Interviewer: The target is a CENP-V/GFA domain-containing protein from Pseudomonadota, possibly just one domain of it, and the binder is a 71-residue minibinder.

Target sequence: MTAKYTGQCLCGEIRYSVDVEPLFAGNCHCKDCQRSSGSAYIPAMLFPEQNVEVSGKAKYFETTADSGKTHSRGFCPNCGSQLFAKFGNFPGMLGIKAGTLDETSLYAPKLDFHVASAAGWDFMDPQLPKKQGAAQG

Starting design: SYANLIRRLDHFAGDAIYQYESRDQSKFSEDLKRLFRELVRRYEKIKKNGASEREVREAIELAIIVLIELQ

Computed backbone of the complex, before any changes:
């Protein structure tokens, strides 16, 4: 059977395949996503981890939010490409960064979120819904 | 499968409801409150009447959005 989503890091040592649709797809503009990527935002897809087959070994960098929940960002230790995220708030889920897709046209985001933190030069599709975050400040 | 989608919905909606109700709601944006009410409405309708796979996926997506906004 042919996997629906496939991708890899820059050097090709880490590869993945997924045969289901993501449960969520959206662009995260938060400051941590900016710093971790060196970019304006992270285009993220969220899959049940059990449906993702990975070859090669990503290394993870973990941070802890003020809530005590963890966020781990997976990258290729050989080439530095960032591919994955794991969330203490979404156990059993694997985030995949859509820039690593072999066919990037499969990425279909539903919204831009955490946009209150967005850089001034961050251009967004005005047709996508925007979400600021839970706090008004 | 459909059964797996329903299990996922129960997990995400349950978590979203728990986290929403355990916090000081006076600090939530009106947009978050509106999303939460819509989530509860959709979830209860699905549990009572059943739904298409598309409707279940849309409810899962809404639950995840609420959980993201609660971070």
């Amino acid at each position: 059977m042919t996997a629906k989503y496939t991708g890899q890091c820059l050097c090709g040592e880490i590869r993945y395949s997924v045969d289901v649709e993501p449960l969520f797809a959206g662009n995260c503009h938060c400051k941590d996503c900016q710093r971790s990527s060196g970019s304006a935002y992270i285009p993220a897809m969220l899959f049940p981890e059990q449906n993702v087959e990975v070859s090669g070994k990503a290394k993870y960098f973990e941070t802890t939010a003020d809530s005590g929940k963890t966020h781990s960002r997976g990258f290729c230790p050989n080439c530095g490409s960032q591919l994955f995220a794991k969330f203490g708030n979404f156990p059993g889920m694997l985030g995949i960064k859509a820039g690593t897709l072999d066919e990037t046209s499969l990425y279909a985001p539903k919204l831009d979120f955490h946009v209150a933190s967005a850089a001034g030069w961050d251009f967004m599709d005005p047709q996508l819904p925007k979400k600021q975050g839970a706090a008004q400040g | 499968s459909y059964a797996n989608l329903i299990r996922r919905l129960d997990h995400f909606a349950g978590d979203a409801i728990y986290q929403y109700e355990s916090r000081d709601q006076s600090k939530f944006s009106e947009d978050l409150k509106r999303l939460f009410r819509e989530l509860v409405r959709r979830y209860e309708k699905i549990k009572k009447n059943g739904a298409s796979e598309r409707e279940v996926r849309e409810a899962i997506e809404l639950a995840i959005i609420v959980l993201i906004e609660l971070q």

How does the binder sit?

Designer: Every complex here is a computed model, and every binding outcome is a prediction rather than a measurement. The binder's third helix lays I60, I64, I65, L67 and I68 across a hydrophobic patch formed by target L23, F24, L46, F90, L111 and F113. From the first helix, R8 rests on target P48, and F12 on target F90 and M93. Binder D31 forms a salt bridge with target K131, while S29 and E69 make backbone hydrogen bonds with target A134.

Interviewer: Take S to A at position 29, E to G at 61 and I to R at 68. S29 bonds to target A134, E61 grazes target L23, F24 and K110, and I68 sits on target F24, F90 and F113. Is predicted affinity intact?

Designer: No, it drops sharply, and no reliable pose emerges. Forcing a charge among aromatic rings is a likely cause, though glycine may also loosen the helix. The starting design remains the reference, the best so far on which each mutant is built.

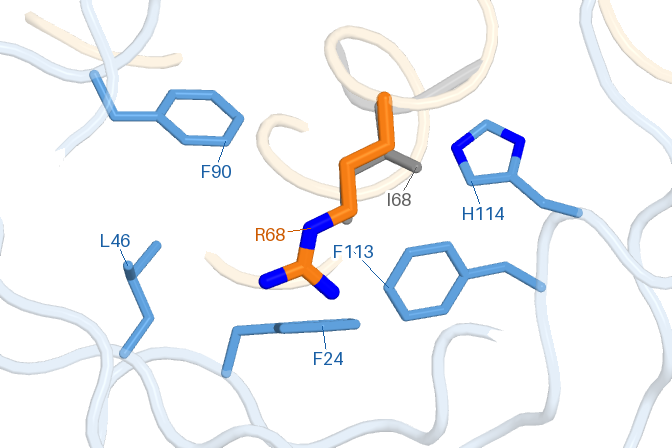
I to R at binder position 68, overlaid on the earlier pose near target F24, F90 and F113, with the old side chain gray, the new one orange and target residues blue. Dashes in these pictures mark polar contacts in a single prediction; only those that persist from model to model count as bonds in the text.

Interviewer: Consider K to G at 27 and L to E at 35. K27 brushes target A134 and A135, and L35 brushes target K131. Does predicted binding get worse or better?

Designer: Better, most likely, and this becomes the reference. G27 stays marginal, but E35 forms a salt bridge with target K131. That charge pairing plausibly helps, although the mutations aren't tested separately.

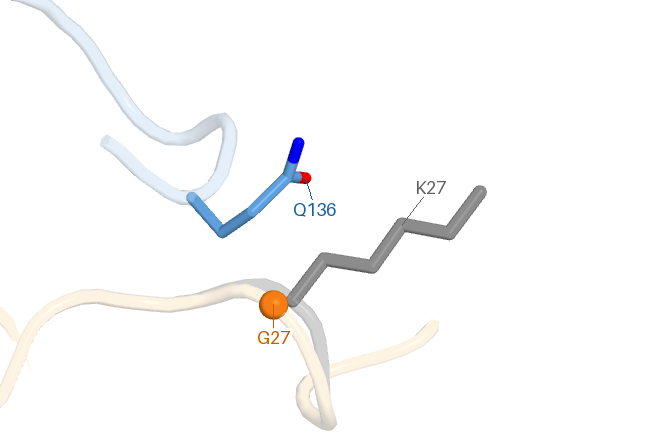
K to G at binder position 27, with the old binder overlaid on the new pose near target Q136.

Interviewer: Could N to L at 4, I to F at 65 and L to F at 67 boost binding? N4 skims target Q50, I65 rests on target F24 and L111, and L67 on target F90.

Designer: No, they likely reduce it greatly. Both phenylalanines keep the old partners, and F67 adds target N89. Other contacts appear, while binder D31 loses its bridge to target K131. The rings may be too bulky, but the contacts don't explain so large a fall.

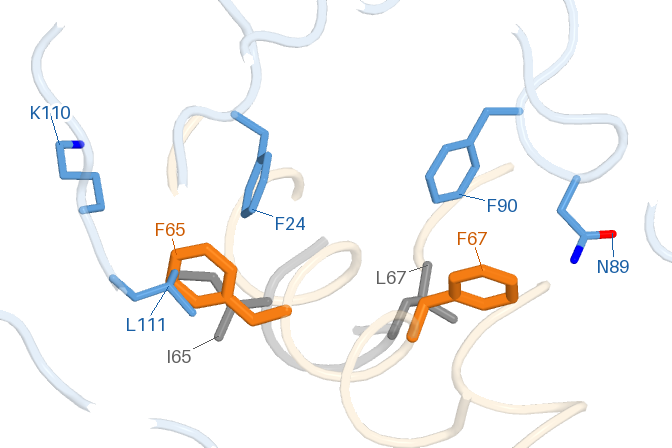
I to F at binder position 65 and L to F at 67, with target F24, N89, F90, K110 and L111.

Interviewer: E69 lies against target K131 and bonds through its backbone to target A134. Is the mutant with E to Q at 69 a stronger binder?

Designer: No, it's predicted to bind about as well, so the reference stands. Q69 still lies against target K131, though the backbone bond and some packing elsewhere disappear. The negative charge seems dispensable here.

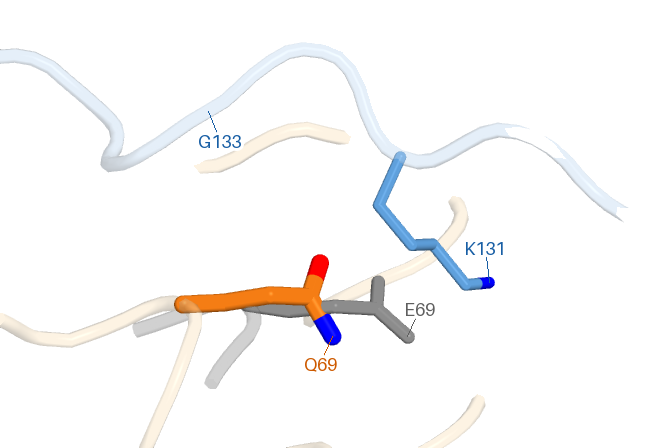
E to Q at binder position 69, with target K131 and G133.

Interviewer: Would R to Y at 57 with E to W at 69 be expected to raise or lower binding? R57 bonds to the backbone of target E21, and E69 has those same K131 and A134 contacts.

Designer: Lower it, most likely. Y57 bonds instead to the backbone of target P22 and touches target L23. W69 keeps the old contacts and adds packing on target A134. Binder D31 loses its bridge and I64 leaves target L23, so the larger rings may shift the fit.

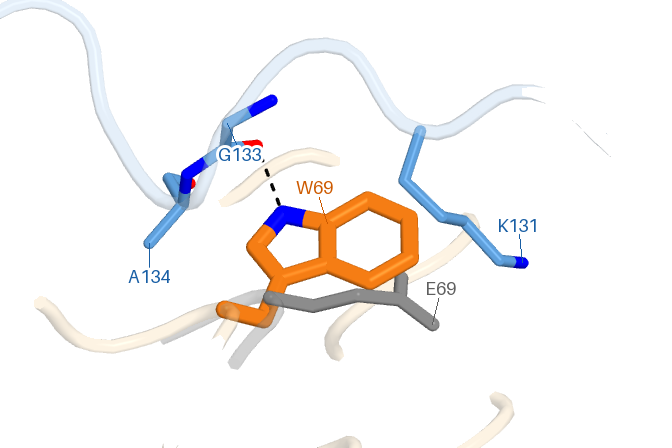
E to W at binder position 69, with target K131, G133 and A134.

Interviewer: How would R to S at 8 and I to W at 64 change engagement? R8 rests on target P48, and I64 nestles among target L23, F24, L46 and F90.

Designer: They weaken predicted engagement severely, leaving no dependable pose. Tryptophan probably overfills the middle of the patch, and serine may be too short to reach target P48.

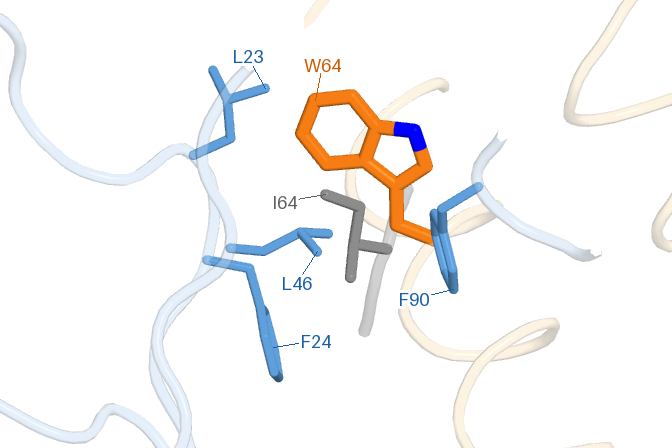
I to W at binder position 64, with target L23, F24, L46 and F90.

Interviewer: L70 only grazes target A134. Does L to M at 70 leave affinity intact?

Designer: Yes, predicted affinity is intact, and the reference is unchanged. Methionine makes the same glancing contact, so the swap presumably has little to gain or lose.

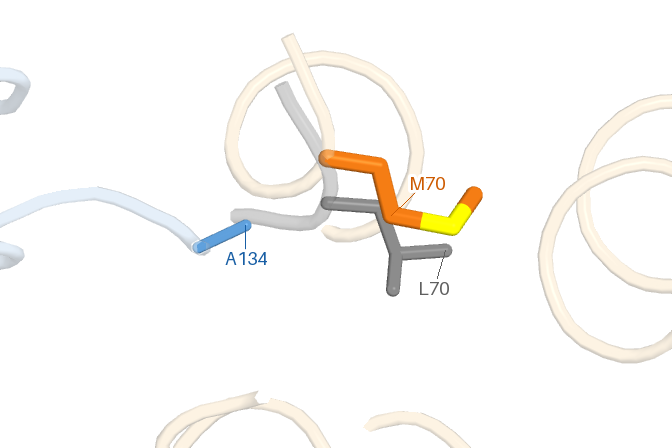
L to M at binder position 70, beside target A134.

Interviewer: What about R to Y at 8, where arginine rests on target P48? Does binding get worse or better?

Designer: Better, the prediction says, and this is the new reference. Y8 keeps target P48, adds L23 and M93, and hydrogen-bonds to Q50. Binder H11 also settles on target P91. This mutation stands alone, so it earns the credit. The ring probably covers the hydrophobic surface while the hydroxyl suits its polar rim.

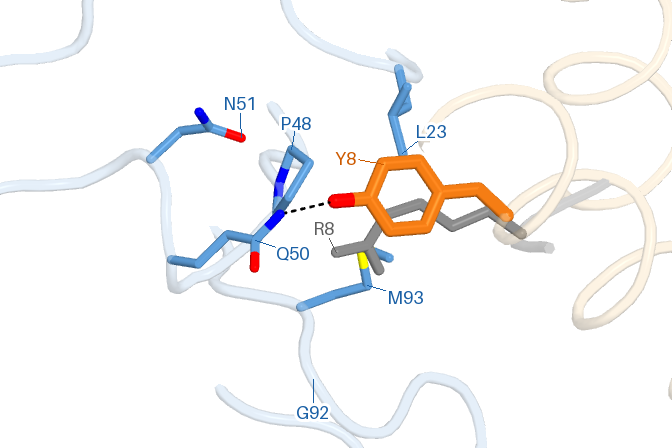
R to Y at binder position 8, with target L23, P48, Q50 and M93.

Interviewer: Could Y to F at 43 with E to Q at 69 boost binding? Y43 has no lasting target contact, and in this reference E69 both touches and salt-bridges target K131.

Designer: No, binding likely stays level, and neither is kept. F43 also stays clear of the target. Q69 gives up the bridge but keeps the packing and makes a backbone bond with target A134, again suggesting the charge is optional.

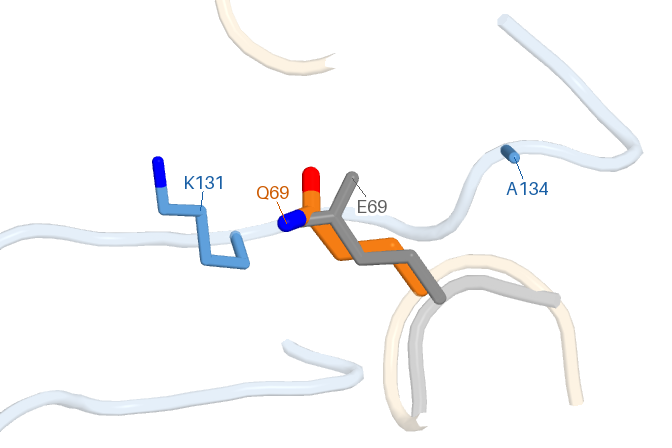
E to Q at binder position 69, with target K131 and A134.

Interviewer: Take E to K at 35 and I to V at 60. E35 pairs with target K131, and I60 rests on target L23. Is this a stronger binder?

Designer: No, it's predicted to be weaker. K35 puts a positive charge beside target K131, probably turning attraction into repulsion. V60 still reaches target L23, but it is smaller and may share the blame. Binder Y8 also loses its bond to target Q50.

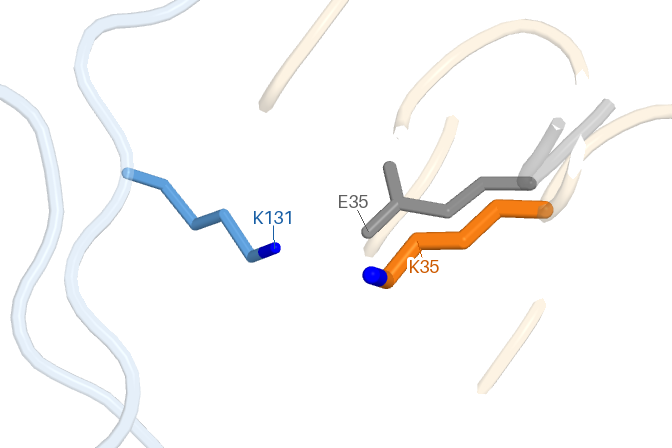
E to K at binder position 35, beside target K131.

Interviewer: Would H to Y at 11, K to R at 48 and E to Q at 69 be expected to raise or lower binding? H11 sits on target P91, K48 has no stable target contact, and E69 bridges to target K131.

Designer: Raise it, most likely, and all three enter the reference. Y11 keeps target P91 and adds a hydrogen bond to the backbone of target N89. R48 stays off the interface, and Q69 touches target K131 and bonds to A134. Since glutamine was neutral earlier, Y11 is the likeliest contributor, though it isn't isolated.

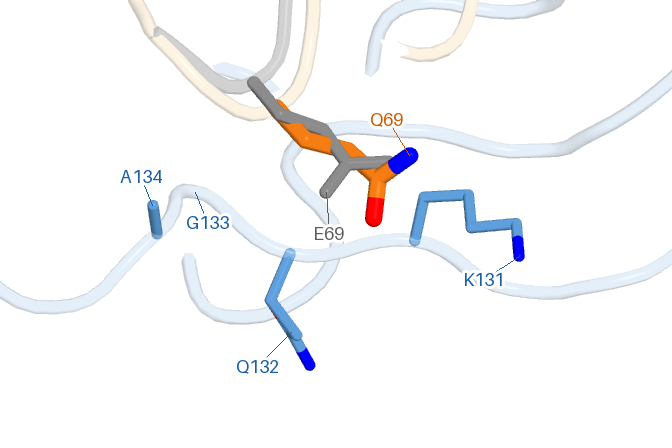
E to Q at binder position 69, with target K131, Q132, G133 and A134.

Interviewer: How would L to E at 32, E to G at 61 and L to F at 70 change engagement? L32 and L70 skim target A134, and E61 leans on target K110.

Designer: They weaken it in the prediction. E32 just brushes target K131, G61 just brushes target L23, and F70 makes no lasting contact. Binder Y8 shifts from target L23 toward G92, and Y11 loses its bond. Glycine removes the K110 contact and may destabilize the helix.

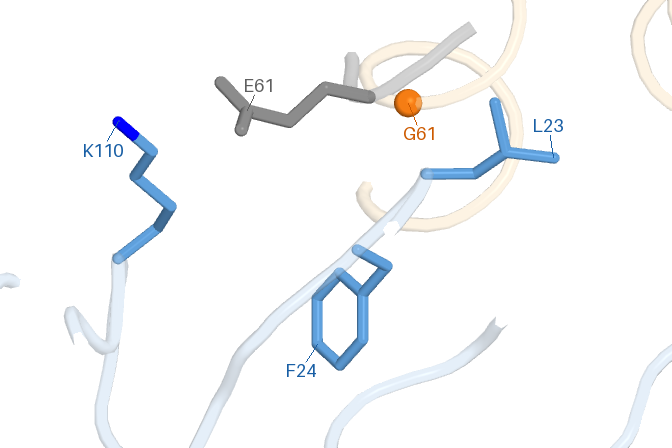
E to G at binder position 61, with target L23, F24 and K110.

Interviewer: Consider R to H at 57, I to A at 60 and E to P at 61. These residues meet target E21, L23 and K110, respectively. Is affinity intact?

Designer: No, predicted affinity falls steeply. H57 loses the bond to target E21, A60 offers target L23 less surface, and P61 abandons target K110. Binder Y11 loses its bond too. Proline lacks the backbone hydrogen a helix needs, so distortion may compound these losses.

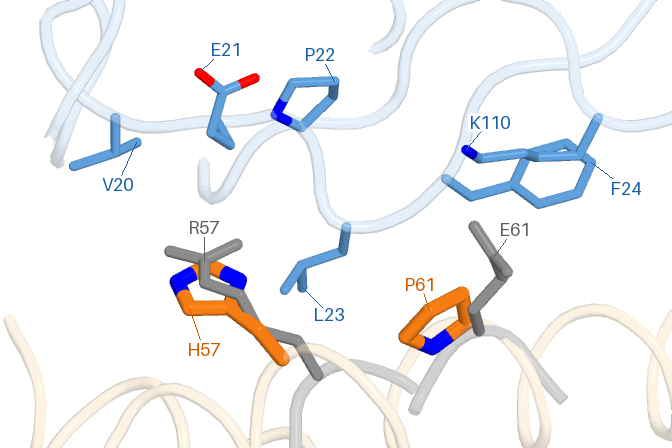
R to H at binder position 57 and E to P at 61, with target E21, P22, L23, F24 and K110.

Interviewer: Does binding get worse or better with F to M at 12, F to W at 28 and I to S at 64? F12 covers target F90 and M93, F28 touches target A134, and I64 covers target L23 and F24.

Designer: Much worse, most likely. M12 retains only target F90, S64 only target F24, and W28 moves to target A135. Despite new contacts elsewhere, binder Y8 and Y11 lose their bonds to target Q50 and N89. A small polar serine probably leaves the hydrophobic center poorly filled.

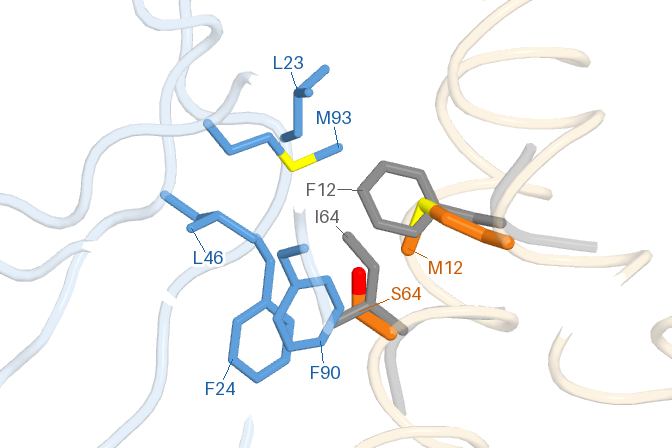
I to S at binder position 64 and F to M at 12, with target L23, F24, L46, F90 and M93.

Interviewer: Could I to K at 64 and I to E at 68 boost binding? I64 lies on target L23 and F24, and I68 on target F24 and F113.

Designer: No, they likely reduce it drastically, and no credible pose remains. Even if the new charges pair with each other, burying them against a hydrophobic surface probably costs too much lost hydration.

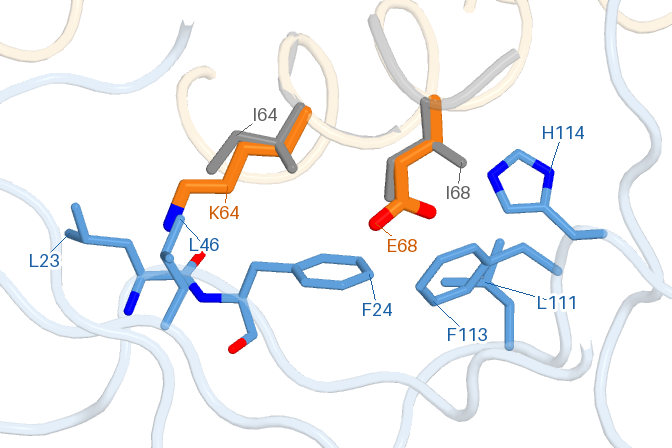
I to K at binder position 64 and I to E at 68, overlaid on the earlier pose near target L23, F24, L46 and F113.

Interviewer: Take N to S at 4, I to W at 60 and Q to M at 69. N4 skims target Q50, I60 rests on target L23, and Q69 meets target K131 and A134. Is this a stronger binder?

Designer: No, it's predicted to be far weaker. W60 and M69 keep the old partners, while S4 drifts out of contact. Binder Q19 gains a bond to target N89, but Y8 and Y11 lose their hydrogen bonds. Tryptophan may wedge the first helix out of position, though the mutations can't be separated.

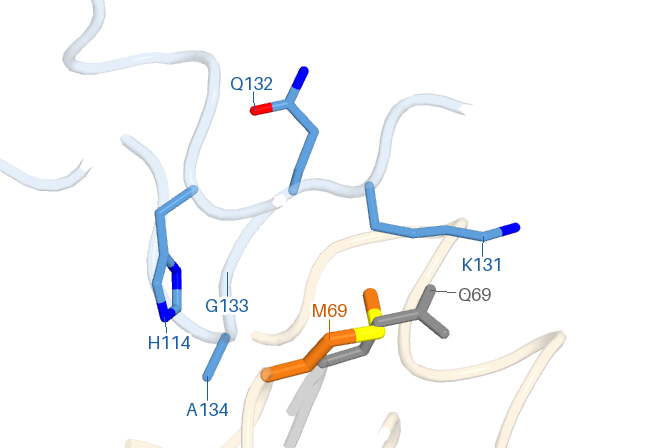
Q to M at binder position 69, with target H114, K131, G133 and A134.

Interviewer: Which design comes out best overall?

Designer: The reference carrying Y8, Y11, G27, E35, R48 and Q69. It is predicted to bind far better than the start, with a confidently modeled interface.

Final design: SYANLIRYLDYFAGDAIYQYESRDQSGFSEDLKREFRELVRRYEKIKRNGASEREVREAIELAIIVLIQLQ

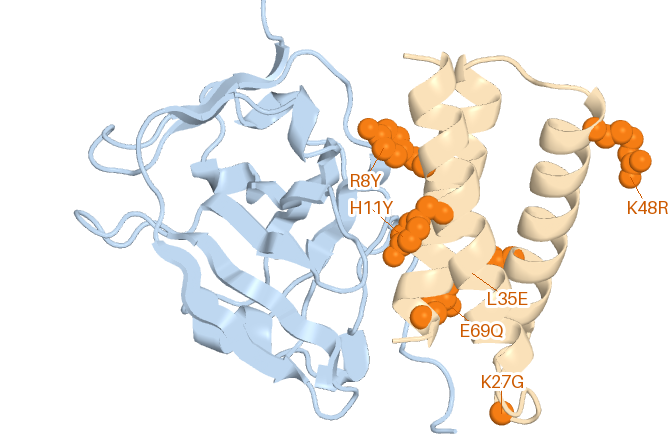
The whole final complex, with the target pale blue, the binder pale orange and side chains that differ from the start as orange spheres.

Interviewer: What does this target want from a binder?

Designer: The predictions favor medium-sized aliphatic side chains on the third helix: isoleucine at 60, 64, 65 and 68, and leucine at 67, covering target L23, F24, F90, L111 and F113. On the first helix they favor F12 against target F90 and M93, and tyrosines at 8 and 11, which combine packing with hydrogen bonds to target Q50 and N89. The evidence is cleanest for Y8. At the edges, they favor glutamate at 35 facing target K131, with R57 and E61 kept beside target E21 and K110. Position 69 accepts glutamate or glutamine, and 70 leucine or methionine.

They disfavor charges at 64 or 68, bulkier or smaller replacements over the hydrophobic patch, glycine or proline at 61, and a positive charge at 35. Those warnings come from combined mutations, so each position's share remains uncertain.